The target is probable dynein light chain 2, cytoplasmic, from Caenorhabditis elegans.

Target sequence: MSEEKIEVKETDMEDPQRDMVISVVREAQRLYNIDKDVAAFVKEELDKKFGATWHVICGKCFGSRVSYEMGHFILLKCNKVNVMIYKCGY

Starting nanobody, numbered sequentially along the chain: EVQLVESGGGLVQPGGSLTLSCAASGFDSNFAYMAWYRQAPGKKRELVAGVLRDGRAEYMDSVKGRFTISRDNAKNSVYLQMNSLRAEDTAVYYCAAVSGADISDLYWGQGTLVTVSS

Predicted starting complex, target first:
């Protein structure tokens, strides 16, 4: 296999929603190698397809405290980078 | 009301092929994502392959090169072509779909059994 492994660290999404979001993240990482560009792509795709408002944070190390709509959170580890994705706000 | 109906399962010899089909009733072709999952006895359900509306597909490692997922948006259908089947592919296969209108809208089929045995 040539694709990078993506680990699910935490989520409250159901399996098909989780796997679809992972597919979007994998595409972002294929297209971009800068964390802010990966985050921008993922946010824009999710907002476009499922409505506002999604938030995406990419980085090797960060603390976070966020509120989110139930069922709309996922934290992924892609190689050495964490990608946190959640929906909150309007 | 939306229902996903799988077909095409059955008994096949190792090295054989099967095509699974899944059709949606009561819904137009507005699924953002369609996928096949499988569950063998005593094991967790796992993603086999998934396909986005634009045709971009992804596969679990153990089936890549042997299985092909495709979808026909006009027919609200997704297919799984399974080649070079192995005993470890034996499972109940489930179709799943995520609505393009709302990510929270999720649909599952009832499953179709695939048995790979001599």

All structures and binding effects described here come from computation, and none has been measured.

Step 1 changes the binder's arginine 56 to serine and alanine 57 to proline, both in CDR2, and the pair is predicted to be tolerated. Arg56 forms a salt bridge with target Glu27 that serine cannot keep, while position 57 has no lasting contact before or after. The bridge appears dispensable, although a new one between binder Asp61 and target Lys5 may compensate. The starting design remains the incumbent, the best design so far and the basis for the next mutation.

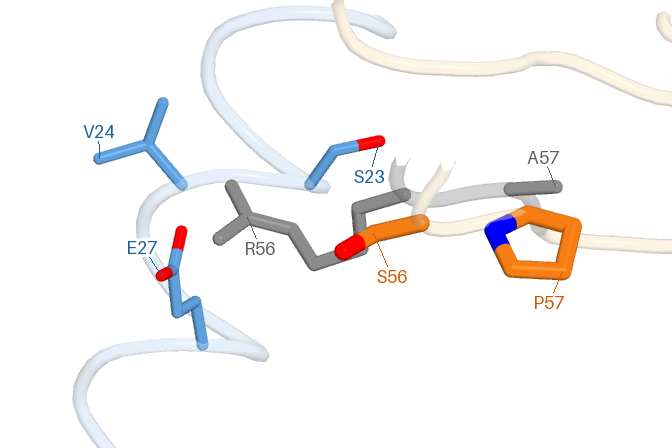
Arginine 56 to serine and alanine 57 to proline are shown with target Ser23, Val24 and Glu27, with old side chains in gray, new ones in orange and target residues in blue. Each close-up shows one of several predicted models, with close polar atoms joined by dashes; the text counts only contacts that most of the models share.

Step 2 combines tyrosine 33 to asparagine in CDR1 with valine 98 to leucine in CDR3, giving a large predicted loss. In the incumbent, Tyr33 lies against target Asp19 and Met20, and Val98 against target Pro16, Gln17 and Met20. The mutant cannot be placed reliably on the target. Removing a ring and enlarging an aliphatic side chain could each spoil the fit to this helix, so neither takes the blame alone.

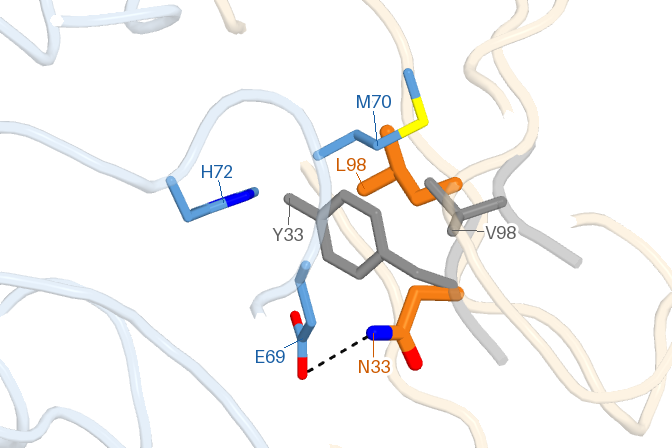
Tyrosine 33 to asparagine and valine 98 to leucine appear with target Glu69, Met70 and His72, the old binder overlaid on the new pose.

In step 3, tyrosine 33 to histidine and isoleucine 103 to asparagine together make a far poorer predicted binder. Ile103, in CDR3, rests against target Gln17, Met20, Phe50 and Trp54, and its backbone hydrogen bonds to Gln17. A polar amide probably suits this largely nonpolar patch badly. However, the ring at position 33 also becomes smaller and more polar, and no dependable complex emerges to separate the effects.

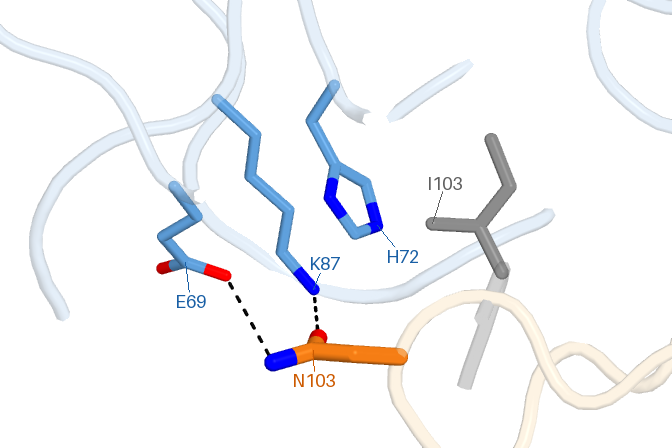
Isoleucine 103 to asparagine is drawn with target Glu69, His72 and Lys87, the old binder superimposed on the new pose.

Step 4 mutates glycine 100 to tyrosine and leucine 106 to asparagine, both in CDR3, and the predicted effect is strongly negative. Gly100 only grazes target Lys49 and Phe50, whereas Leu106 covers target Glu14, Pro16 and Gln17. The mutant's binding mode is uncertain. A bulky residue in place of glycine may distort the loop, and asparagine may be a poor substitute for leucine's hydrocarbon surface.

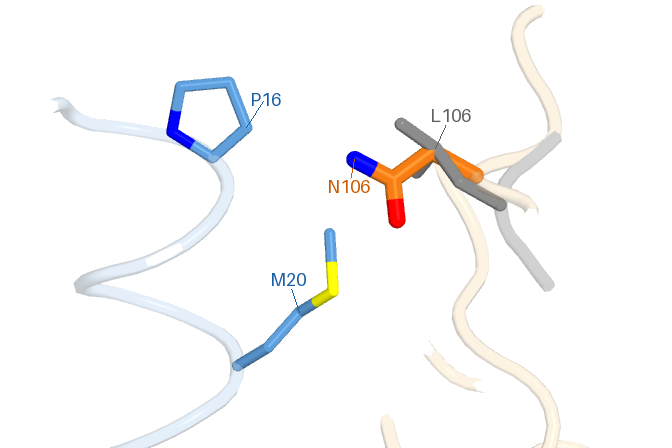
Leucine 106 to asparagine is shown with target Pro16 and Met20, the old binder laid over the new pose.

Step 5 pairs alanine 32 to tryptophan in CDR1 with leucine 106 to asparagine, and the design underperforms in silico. Trp32 trades alanine's contact with target Phe50 for Met20, Val24 and Lys49, while Asn106 retains only target Pro16. The binder shifts, losing hydrogen bonds from its Tyr37 to the target Asp15 backbone and from its Ile103 backbone to target Gln17. Asn106 is common to this loss and the previous one, which makes it suspect without isolating it.

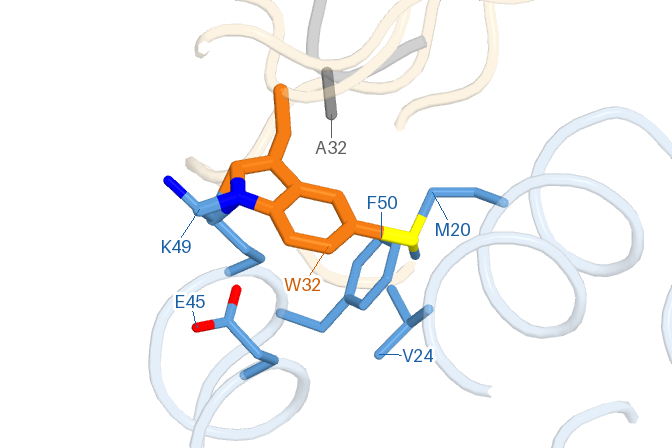
Alanine 32 to tryptophan is seen among target Met20, Val24, Glu45, Lys49 and Phe50.

Step 6, tyrosine 59 to methionine in CDR2, is neutral in silico. Neither side chain holds a steady contact with the target, which probably explains the indifference. Elsewhere, binder Leu106 loses touch with target Gln17 at no evident cost. The starting design is still the incumbent.

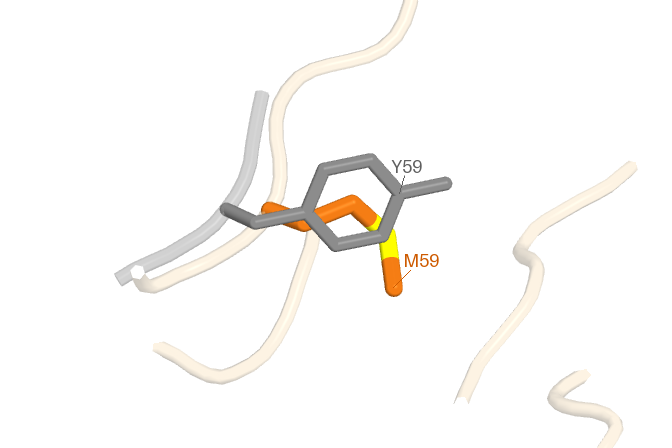
Tyrosine 59 to methionine is shown with no target residue near enough to draw.

Step 7 changes tyrosine 33 to lysine and is predicted to be severely damaging. The ring that lay against target Asp19 and Met20 is gone, and no trustworthy arrangement of the complex remains. Lysine might seem a natural partner for Asp19, but the result suggests that tyrosine's broad, flat surface matters more than an opposite charge. This single mutation also makes the loss of Tyr33 a plausible contributor in steps 2 and 3.

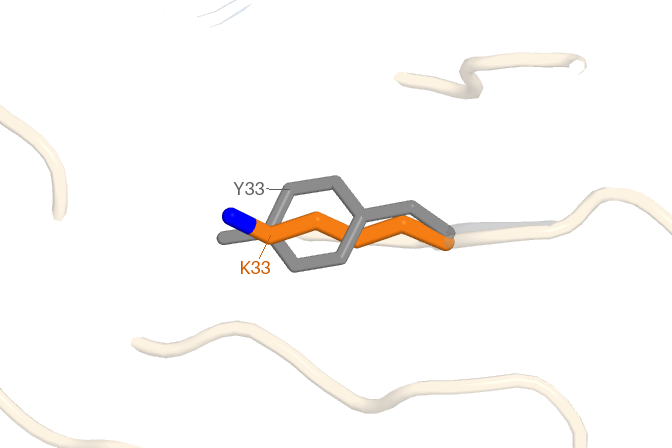
Tyrosine 33 to lysine appears with the old binder overlaid on the new pose and no target residue within drawing range.

With step 8, leucine 106 to valine, comes a predicted gain. Valine keeps the contacts with target Pro16 and Gln17 and gives up Glu14, while binder Val98 loses contact with Gln17. These losses do not explain the improvement; perhaps a compact, beta-branched side chain sits more comfortably against the proline while remaining nonpolar. The Val106 design becomes the incumbent.

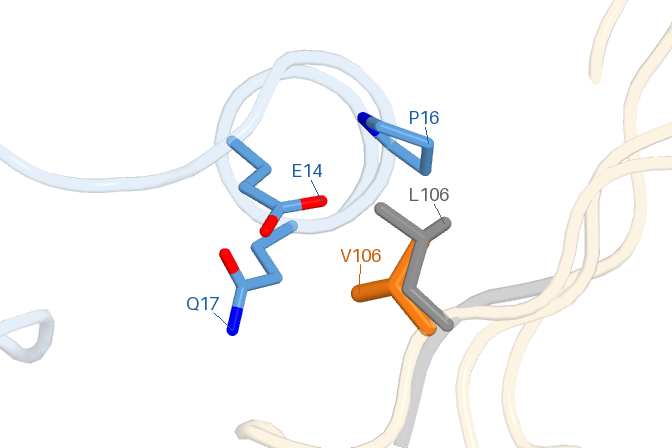
Leucine 106 to valine is drawn beside target Glu14, Pro16 and Gln17.

Step 9 makes arginine 56 to serine together with serine 104 to methionine, and the result outperforms the incumbent in silico. Ser104, in CDR3, only brushes target Gln17 and His72. Methionine settles against Gln17, Phe50, Trp54 and His72, and its backbone hydrogen bonds to Gln17. Binder Ile103 gives up its own bond to Gln17 and its contact with target Met20, and Ser56 again forfeits the salt bridge to target Glu27.

A long, flexible, sulfur-containing side chain suits aromatic surroundings, and Ser56 was part of a neutral pair in step 1. Met104 is therefore the likelier source of the gain, though it is not tested alone. Both mutations are carried forward.

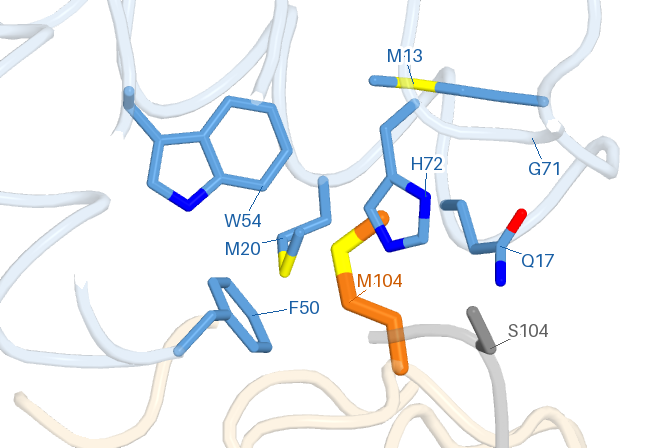
Serine 104 to methionine is shown amid target residues including Gln17, Phe50, Trp54 and His72.

Step 10 takes methionine 104 to isoleucine, and the predicted loss is large. Isoleucine still meets target Gln17, Phe50 and Trp54, but it lacks the His72 contact and the backbone hydrogen bond to Gln17. Binder Val106 also parts from Gln17. Hydrophobicity alone seems insufficient here: a shorter side chain that branches next to the backbone may neither reach as far nor let the loop sit in the same way. Met104 stays.

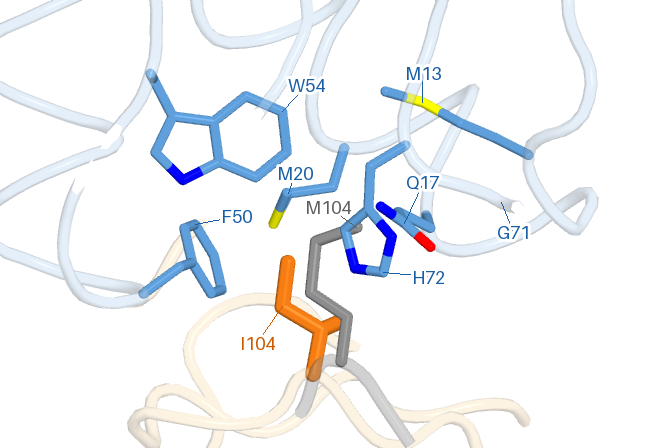
Methionine 104 to isoleucine is seen with target Gln17, Phe50, Trp54, His72 and their neighbours.

In step 11, asparagine 30 to threonine in CDR1 leaves predicted binding about the same. Neither residue engages the target consistently. Salt bridges appear from binder Arg45 to target Asp15 and from binder Asp61 to target Lys5, a reminder that extra charge pairs in a model need not make a better design. The mutation is not kept.

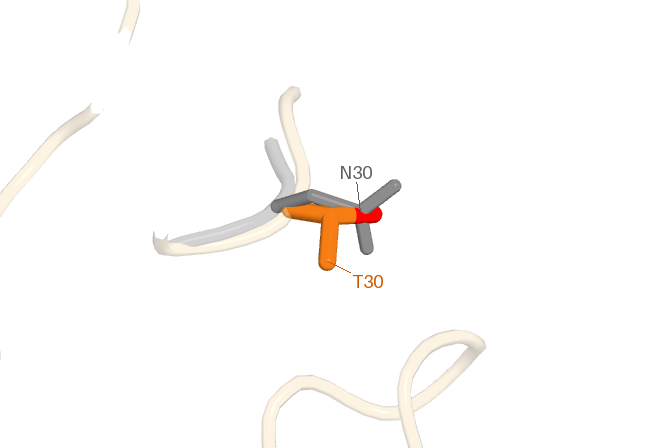
Asparagine 30 to threonine is shown without target residues, none being close enough.

Step 12, alanine 32 to phenylalanine, is predicted to be advantageous. Alanine reaches only target Phe50, whereas the ring keeps that contact and extends to Met20, Val24, Glu45 and Lys49. It probably fills a space between helices, lined by nonpolar groups and the hydrocarbon stems of charged side chains. The gain comes despite binder Arg53 now lying near the similarly charged target Lys49. Tryptophan in step 5 lost Phe50 and may be too large, but its partner mutation clouds the comparison. Phe32 joins the incumbent.

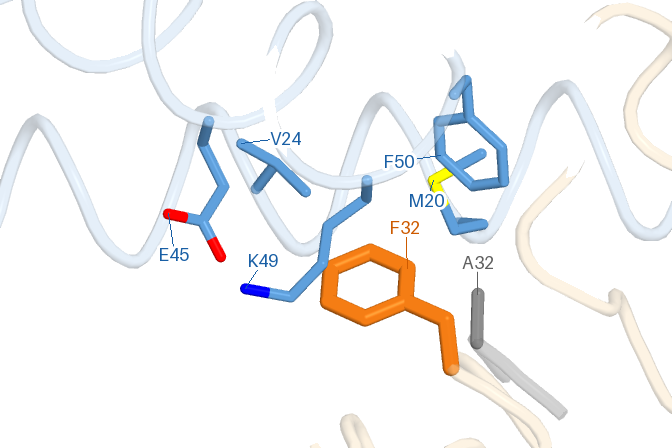
Alanine 32 to phenylalanine is drawn with target Met20, Val24, Glu45, Lys49 and Phe50.

Step 13 changes aspartate 54 to methionine in CDR2, with no appreciable predicted effect. The mutation removes a negative charge near target Glu27 and adds contact with target Glu45. Meanwhile binder Glu58 gains contact with target Ser23 but comes near the acidic target Glu3. These changes may cancel, or the original repulsion may simply be weak. The incumbent keeps Asp54.

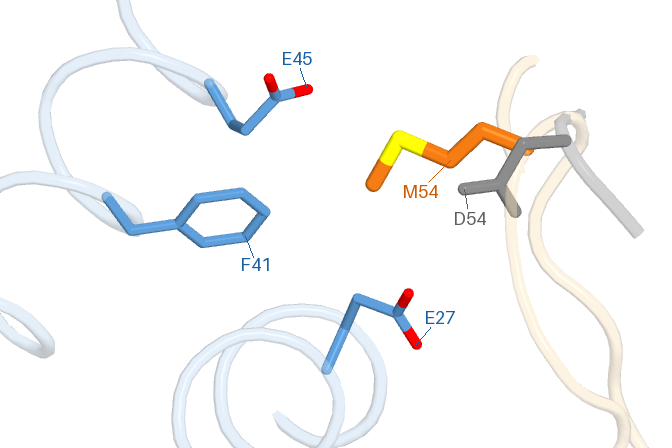
Aspartate 54 to methionine appears alongside target Glu27, Phe41 and Glu45.

Step 14, valine 106 to tyrosine, yields a poorer predicted binder. In the current incumbent, valine touches target Glu14 as well as Pro16 and Gln17. Tyrosine stays against the latter pair and hydrogen bonds to Glu14. However, binder Tyr37 loses its bond to the target Asp15 backbone, and Met104 loses target His72. The large ring seems to disturb its surroundings by more than the new contacts repay, and Val106 is retained.

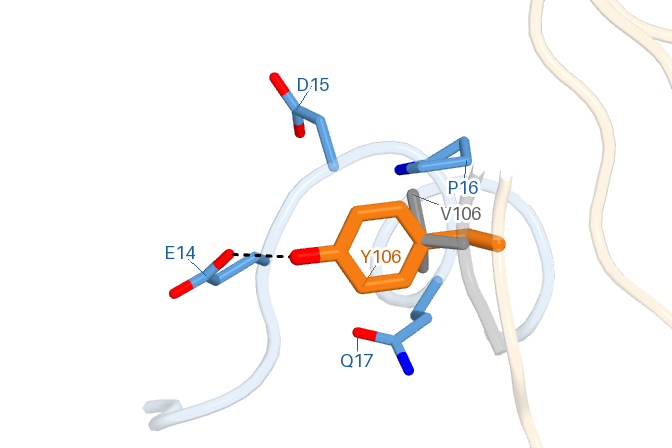
Valine 106 to tyrosine is shown next to target Glu14, Asp15, Pro16 and Gln17.

Step 15 mutates serine 99 to alanine in CDR3 and is predicted to be tolerated. Either residue makes only glancing contact with target Phe50, so the hydroxyl appears to contribute little. Binder Met104 picks up target Met13, while binder Leu52 lets go of target Val24. With no net benefit, the incumbent stands.

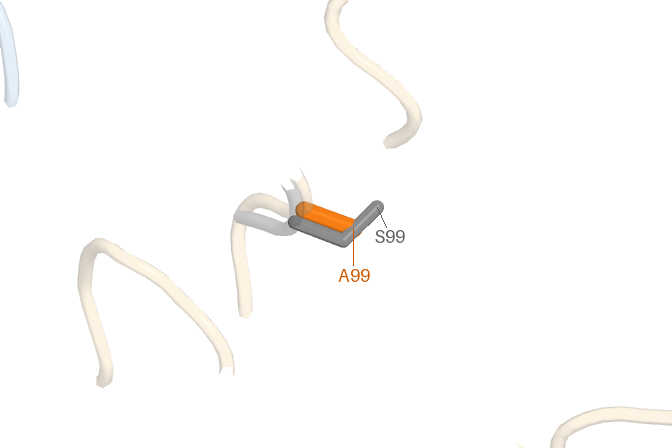
Serine 99 to alanine is pictured with no target residue close enough to include.

For step 16, glycine 100 to alanine, the predicted effect is negative. Alanine skims target Lys49 and Phe50 just as glycine does, so the local contacts do not explain the loss. Farther away, binder Leu52 loses target Val24, and binder Tyr59 and Lys64 form hydrogen bonds with target Met1. Glycine may permit a CDR3 backbone shape that larger residues resist, which would also fit step 4. Gly100 remains.

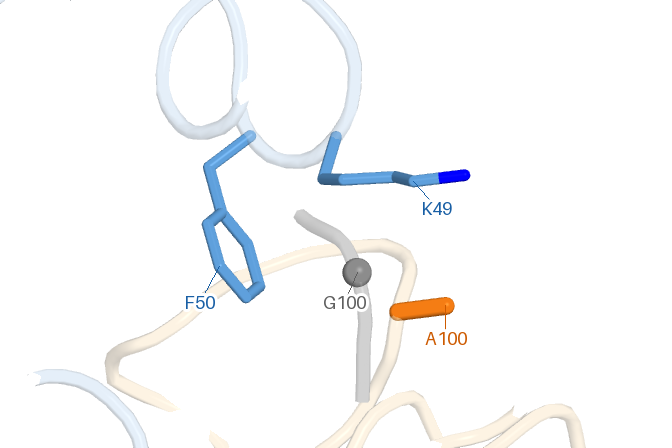
Glycine 100 to alanine is drawn with target Lys49 and Phe50.

Step 17 combines serine 99 to alanine with aspartate 102 to proline, and the pair is predicted to be damaging. Position 99 remains marginal to the interface. Asp102, also in CDR3, makes a backbone hydrogen bond to target Lys87, whereas Pro102 lacks it and only grazes target Phe50. Since Ala99 alone was tolerated, proline is the probable cause, perhaps because its ring restricts the backbone geometry that the bond needs. Neither mutation is adopted.

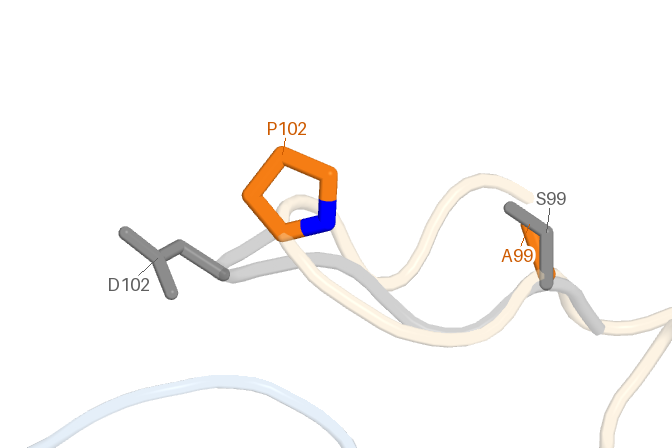
Aspartate 102 to proline and serine 99 to alanine are shown with the old binder superimposed on the new pose and no target residue in drawing range.

Step 18, valine 98 to isoleucine, underperforms in silico. Isoleucine keeps valine's contacts with target Pro16, Met20 and Phe50 and adds Gln17, while binder Val106 loses target Glu14. The site may already be full, so that even one more carbon nudges the neighbours aside. Leucine's part in the unfavorable pair of step 2 is consistent with that reading. Val98 is kept.

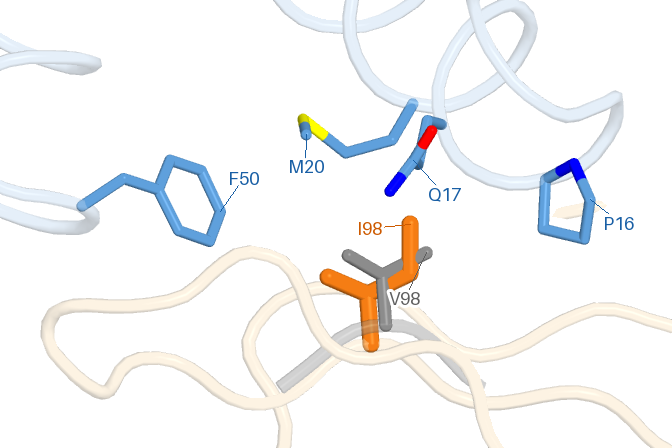
Valine 98 to isoleucine is seen with target Pro16, Gln17, Met20 and Phe50.

The best design overall is the incumbent established in step 12. It carries alanine 32 to phenylalanine, arginine 56 to serine, serine 104 to methionine and leucine 106 to valine. It is a far better predicted binder than the start, and its interface is modelled with confidence.

Final sequence: EVQLVESGGGLVQPGGSLTLSCAASGFDSNFFYMAWYRQAPGKKRELVAGVLRDGSAEYMDSVKGRFTISRDNAKNSVYLQMNSLRAEDTAVYYCAAVSGADIMDVYWGQGTLVTVSS

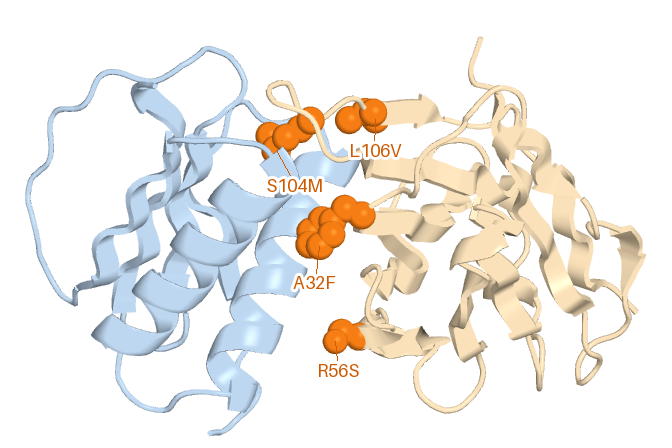
The whole final complex is shown with the target in pale blue, the binder in pale orange and the side chains that differ from the start as orange spheres.

The predictions favor a binder that fits closely along the target helix running through Pro16, Asp19 and Met20 and fills the neighbouring surface around Phe50 and Trp54. On the binder, this means phenylalanine at 32 to span target Met20, Val24 and Phe50, and tyrosine at 33 against target Asp19 and Met20. Position 104 does best with a long, unbranched methionine that reaches target His72 while its backbone bonds to Gln17, and positions 98 and 106 with compact valines around target Pro16. Framework Tyr37 hydrogen bonds to target Asp15 and Asp19, Trp108 lies against target Pro16, and binder Glu58 pairs with target Arg26 and Arg30, although no step tests these positions.

The predictions disfavor lysine at 33, isoleucine at 104 and extra bulk at 98 or 106. They also argue against replacing Gly100 or putting proline at 102, where loop shape seems to matter. Asparagine at 103 or 106, and asparagine or histidine at 33, look unpromising, but that evidence comes only from paired mutations. The substitutions tried at binder positions 30, 54, 56, 57, 59 and 99 appear to matter little. Overall, well-sized nonpolar side chains at the centre of the interface are predicted to help more than adjusting charges at its edge.